The starting design is a 65-residue minibinder that lays one edge strand alongside a strand of its target, a bacterial heme-binding protein, with a helix resting on either side.

Target sequence: MATTPTVSPASLSLSAATRIATLAVNNCAQLGYHVSVTVVDRSGVTLAVARSESAGPHTLGASLGKAFTSASARNLTSEIARNLPGNPGLADIPGYLILAGGAPIRVNGAVVGAVGVGGAPSGMIDEKCGLDATAAVLGQ

Starting binder: MLKDITEFFYKPFDFNGAILLADTEKYQVFAKDGNIIIYSKKAKEPVLVVIDTDDNKEIAKELVQ

Backbone model:
Amino acid sequence: MATTPTVSPASLSLSAATRIATLAVNNCAQLGYHVSVTVVDRSGVTLAVARSESAGPHTLGASLGKAFTSASARNLTSEIARNLPGNPGLADIPGYLILAGGAPIRVNGAVVGAVGVGGAPSGMIDEKCGLDATAAVLGQ
Amino acid sequence: MLKDITEFFYKPFDFNGAILLADTEKYQVFAKDGNIIIYSKKAKEPVLVVIDTDDNKEIAKELVQ
Repeated sequence: MATTPTVSPASLSLSAATRIATLAVNNCAQLGYHVSVTVVDRSGVTLAVARSESAGPHTLGASLGKAFTSASARNLTSEIARNLPGNPGLADIPGYLILAGGAPIRVNGAVVGAVGVGGAPSGMIDEKCGLDATAAVLGQ
Repeated sequence: MLKDITEFFYKPFDFNGAILLADTEKYQVFAKDGNIIIYSKKAKEPVLVVIDTDDNKEIAKELVQ
């Protein structure tokens, strides 16, 4: 068989990214929290940004950093944070934000993107808002 | 300067060059610079920015009803 020089990996659709971002904002809003949500593709390129009308300005950058970190590491940013003492240089990677609230988006075992949420009192609440939105949109 | 989807949130929204797609009691939907934007009239700021596709136009119009 000939070796092909390219791959065509699955990518998160733009409409799914939009629905995940808006549902994650609403999930946190139902808990009383005003967040921003960023959804990125598998390459860390932003596909959608949603912001609660009352979310603080810091939440935009936080949601992006968590999404980018999660897409890059292919893991929950809460798990990356737990492992940080053994890998302190991870905090120096440009664009990384190692705080809970970022989660990979998986389809058929492959990471196709990530969601990052910022603005709840706990990054674990941020993470749940994003995970629940992803599960609902993807029917998982 | 590279236009990033999130830059719409860091400055007051510039309506110059924006194409109005829907206008409801609380929200306006615009197309601008390859993006679809939901603008909140109450907050005077964007609440959604997504890439301009036919599907995203319809999703944004749905969301503001």

In the edge strand, binder V47 and V49 form backbone hydrogen bonds with target R51 and V49, respectively. The binder's first helix covers a largely hydrophobic patch around target T46, V49 and L60, while its second lies against target S15, T18, R19 and T22. All structures and binding effects here are computed estimates, still to be confirmed by experiment. Each trial is compared with the reference, the best design up to that point.

## Trial 1: V49I

Swapping binder V49 for isoleucine greatly reduces predicted binding. The valine pairs with target V49 through its backbone, which isoleucine could also do, yet the variant cannot be placed reliably on the target. The contacts do not explain why.

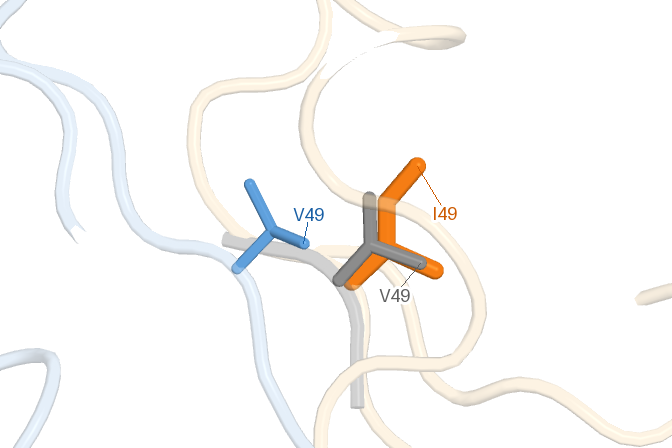
Binder V49I beside target V49, overlaid on the reference pose, with the old side chain gray, the new one orange and the target residue blue. Dashes in these pictures mark polar contacts in a single prediction; only those that persist from model to model count as bonds in the text.

## Trial 2: E45L

E45L far outperforms the start in silico and becomes the reference. The glutamate, on the edge strand, forms a salt bridge with target R51, whereas leucine only grazes that arginine. An exposed salt bridge may barely repay the cost of shedding water, though the contacts alone do not account for so large a gain.

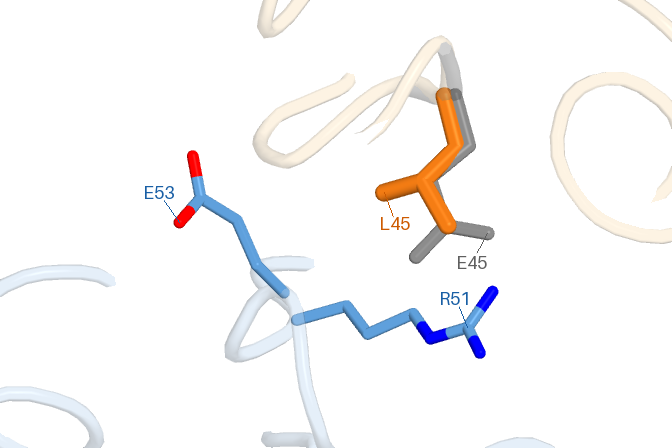
E45L with target R51 and E53.

## Trial 3: T6I

With T6I, predicted affinity is much lower. In the first helix, threonine brushes target L64, while isoleucine finds no lasting partner. Binder L2 now leans on target L64 and binder Y10 leaves target L60, which suggests that the helix sits differently.

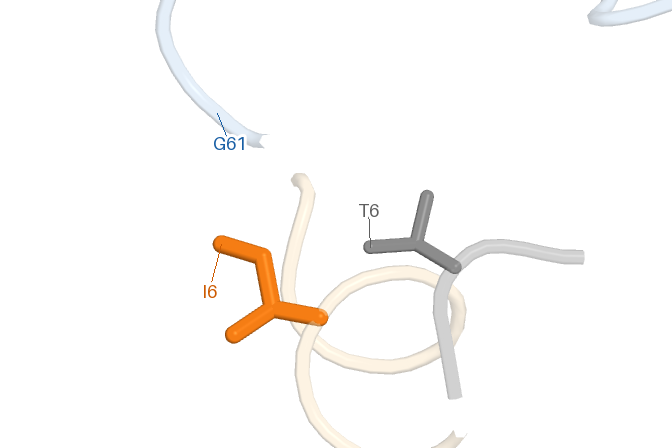
T6I near target G61, with the old binder overlaid on the new pose.

## Trial 4: I5P

I5P improves predicted binding and joins E45L in the reference. Isoleucine rests against target T46 and V49, and proline keeps only T46. Since contact shrinks, the benefit may lie in the backbone: proline's constrained ring often suits the first turn of a helix.

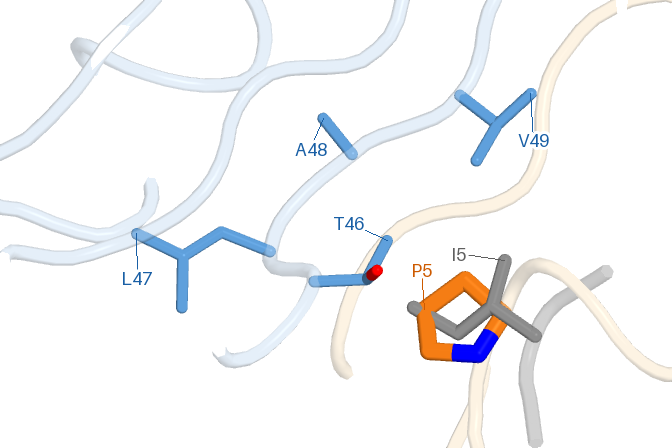
I5P with target T46, L47, A48 and V49.

## Trial 5: D55E

D55E leaves predicted binding essentially unchanged and is not kept. In the second helix, aspartate hardly reaches target S15, while the longer glutamate settles against it. Binder I59 also gains target T18, but the added contact brings no evident benefit.

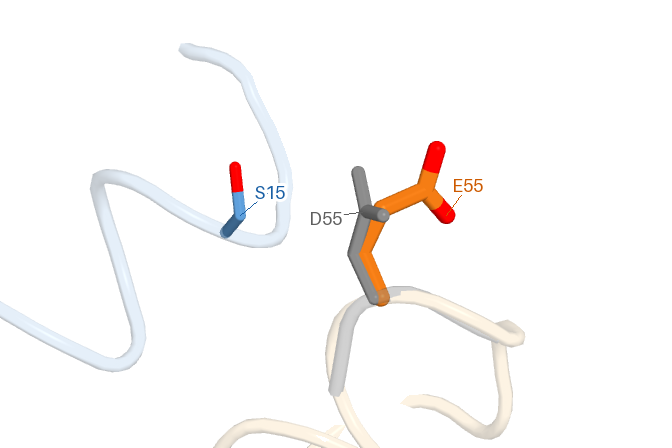
D55E with target S15.

## Trial 6: L2R and T6I

Together, L2R and T6I rank better, and both enter the reference. In the binder's opening loop, L2 has no stable partner, while R2 skims target T46. At position 6, glancing contacts with target T46, V49 and L64 give way to hydrophobic packing against V49 and L60.

T6I alone underperforms in trial 3, so its effect appears to depend on its neighbours. Binder P5, R2 or both may help it reach the patch, and neither new swap can take sole credit.

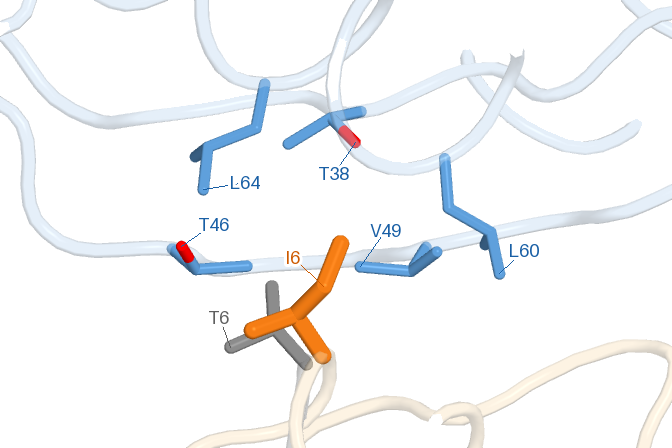
T6I with target T38, T46, V49, L60 and L64.

## Trial 7: F9D

F9D is predicted to weaken binding severely. From the first helix, phenylalanine spans target V49, R51 and L60; with aspartate, no dependable binding mode emerges. The likely cost is trading a broad nonpolar ring for a small charge that prefers water.

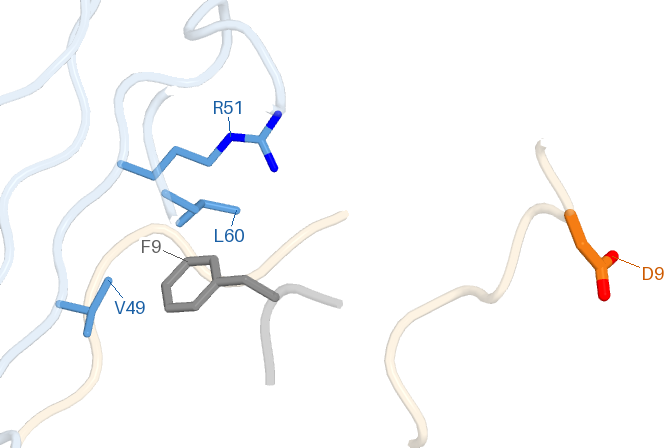
F9D overlaid on the reference pose, with target V49, R51 and L60.

## Trial 8: I6P

I6P ranks far worse. Isoleucine covers target V49 and L60, and the proline variant's placement is uncertain. Proline offers less reach and, directly after binder P5, may distort the start of the helix.

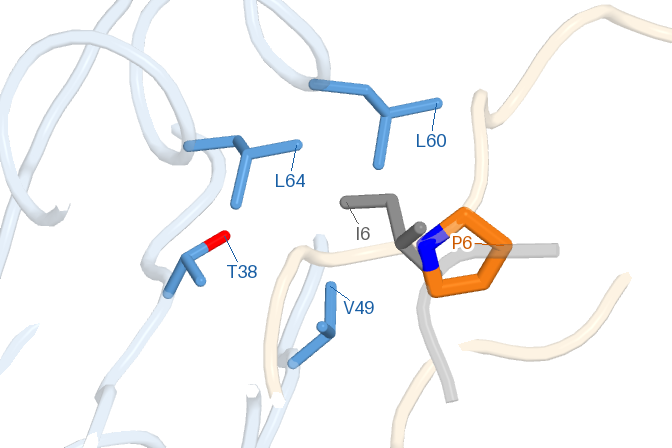
I6P overlaid on the reference pose, with target T38, V49, L60 and L64.

## Trial 9: I6D and V50W

Combining I6D with V50W sharply lowers predicted affinity. In the reference, binder I6 meets target V49 and L60, and binder V50 fits against target T18 and A48. The variant has no convincing modelled complex. Charge on a hydrophobic patch or excess bulk on the edge strand could each be responsible.

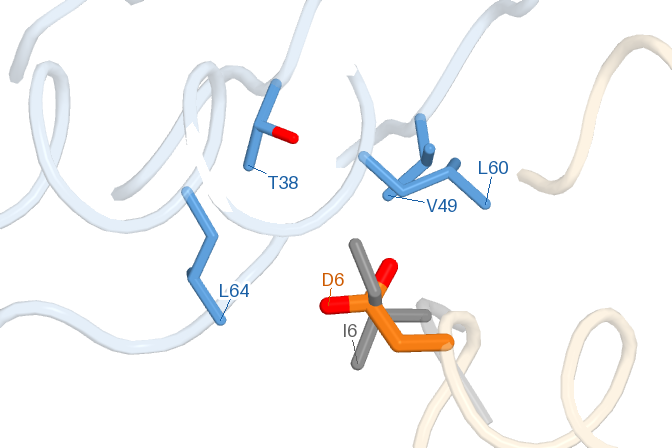
I6D overlaid on the reference pose, with target T38, V49, L60 and L64.

## Trial 10: P5D and S40K

The pair P5D and S40K underperforms heavily in silico. Proline sits against target T46, and serine, on the binder's third strand, hydrogen-bonds to target E53. Lysine might seem a natural partner for that glutamate, but may be too long for serine's place. With both swapped and no trustworthy pose, the cause stays open.

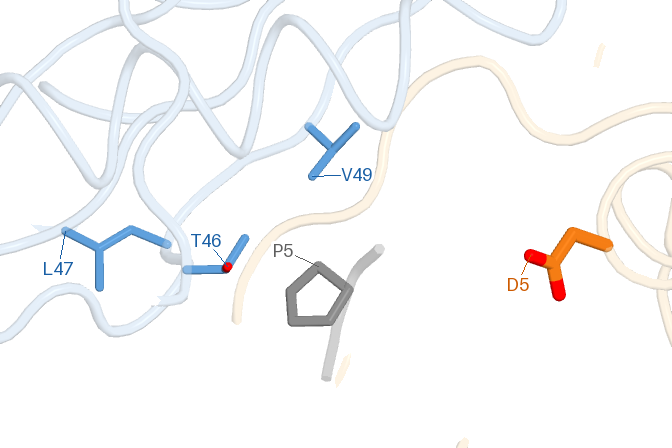
P5D overlaid on the reference pose, with target T46, L47 and V49.

## Trial 11: D55Q

D55Q ranks about level with the reference, so D55 stays. Like glutamate, glutamine makes fuller contact with target S15 than aspartate does. Neither the extra length nor the charge seems to matter much here.

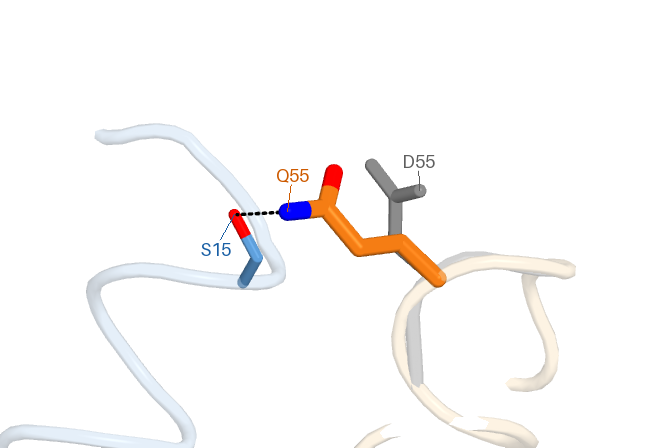
D55Q with target S15.

## Trial 12: F9T

Predicted binding is greatly reduced by F9T. The ring that covers target V49, R51 and L60 is gone, and the binder again lacks a reliable placement. Because threonine is neutral, charge cannot explain both results at this position; lost nonpolar bulk is the likelier shared cause.

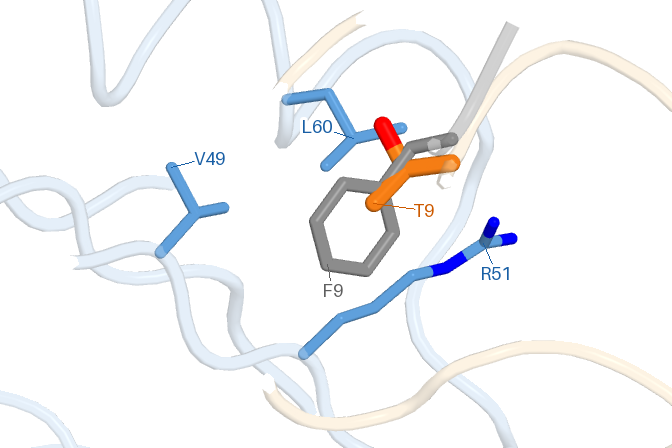
F9T overlaid on the reference pose, with target V49, R51 and L60.

## Trial 13: I6M and D55E

With I6M and D55E, predicted affinity is about the same, and neither is kept. Methionine retains target V49 and L60 and adds T38 and L64, while glutamate hydrogen-bonds to target S15. Binder T53 gains target L14, but binder Y10 loses target L60. The changes may offset one another, and position 6 seems to accept another sizeable hydrophobic residue.

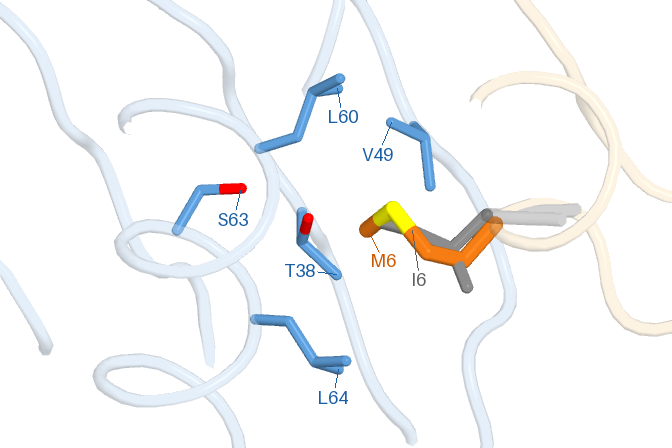
I6M with target T38, V49, L60, S63 and L64.

## Trial 14: E62K

The charge reversal E62K leaves predicted binding about unchanged and is not carried forward. Glutamate in the second helix forms a salt bridge with target R19, whereas lysine makes no persistent contact. As at binder position 45, the salt bridge appears dispensable.

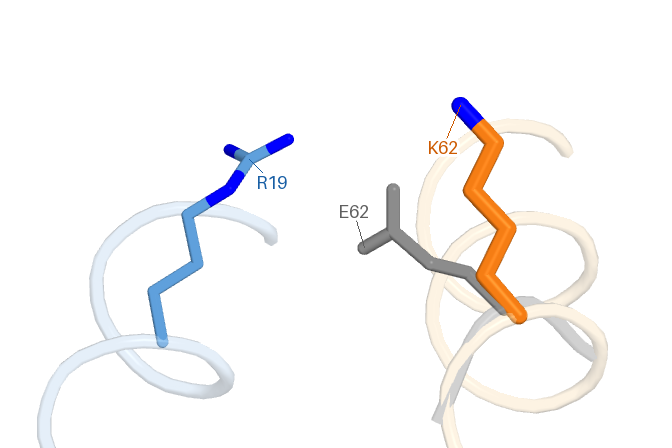
E62K with target R19.

## Trial 15: R2I and P5I

R2I with P5I ranks far worse. Binder position 2 loses its light touch on target T46, although I5 regains target V49 and binder V47 picks up target E53. The result echoes trial 3, which also has isoleucines at binder positions 5 and 6 and no R2, but the two swaps' effects cannot be separated.

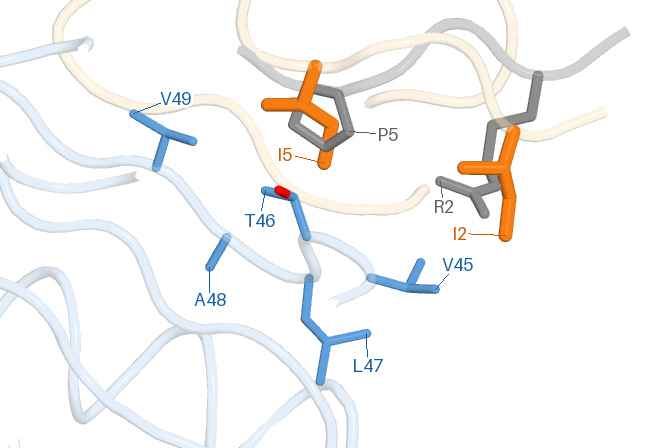
P5I and R2I with target V45, T46, L47, A48 and V49.

## Trial 16: R2E and N56E

R2E and N56E together are predicted to weaken binding greatly. Binder E2 lacks arginine's slight contact with target T46. In the second helix, E56 keeps asparagine's hydrogen bond to target T18, adds one to the backbone of target S15 and meets target L14. Binder V47 gains target E53, and binder I51 pairs its backbone with target L47.

However, binder I59 loses target T18 and R19, and binder L63 loses target T22. The new bonds may not repay this lost helix packing, or the charge reversal at position 2 may be the problem.

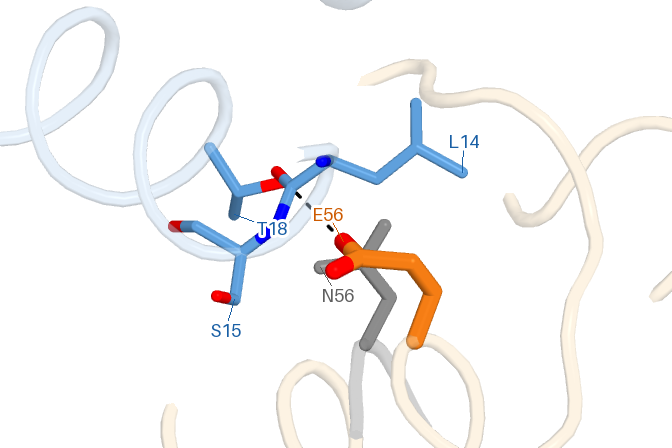
N56E with target L14, S15 and T18.

## Trial 17: D4V

D4V underperforms by a wide margin in silico. Aspartate only brushes target T46, yet the valine variant has no well-defined pose, so direct contact explains little. Aspartate just ahead of a helix often stabilizes its first turn, a role that valine could not fill.

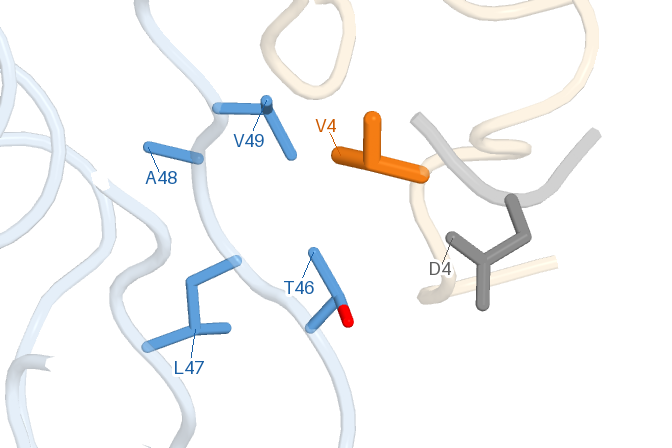
D4V overlaid on the reference pose, with target T46, L47, A48 and V49.

## What the target wants

The best design is the reference set in trial 6, which carries L2R, I5P, T6I and E45L and ranks far better than the start.

Final binder: MRKDPIEFFYKPFDFNGAILLADTEKYQVFAKDGNIIIYSKKAKLPVLVVIDTDDNKEIAKELVQ

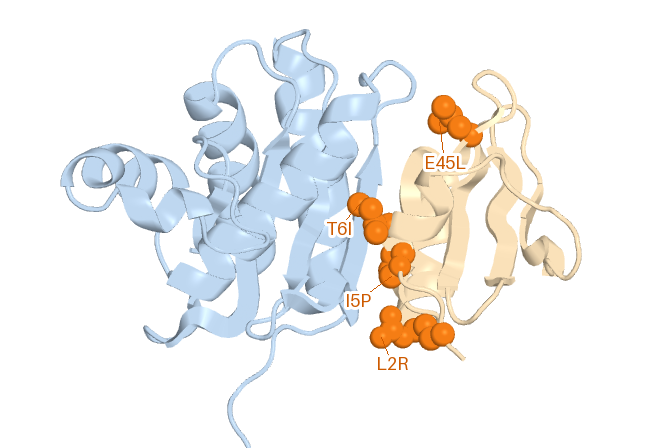
The final complex, with the target pale blue, the binder pale orange and side chains that differ from the start as orange spheres.

The predictions favor an edge strand paired through the backbones of binder V47 and V49, with nonpolar L48, V50 and I51 against the target. On that strand, they prefer valine to isoleucine at 49 and leucine to glutamate at 45.

The patch around target V49 and L60 calls for hydrophobic cover: binder F9, supported by Y10, and isoleucine or methionine at 6. That choice at 6 is favored in the company of binder R2, D4 and P5. Binder I59 and L63 supply packing from the second helix, and binder S40 and N56 hydrogen-bond to target E53 and T18, though none of these four is tested alone. Binder positions 55 and 62 tolerate the polar swaps tried.

The predictions argue against small polar residues at binder position 9, proline at 6 and valine at 4. Less certainly, since the evidence comes from paired swaps, they also disfavor acidic residues at 2, 5, 6 or 56, isoleucine at 2, lysine at 40 and tryptophan at 50. Overall, they favor well-seated hydrophobic packing over simply adding contacts or preserving salt bridges.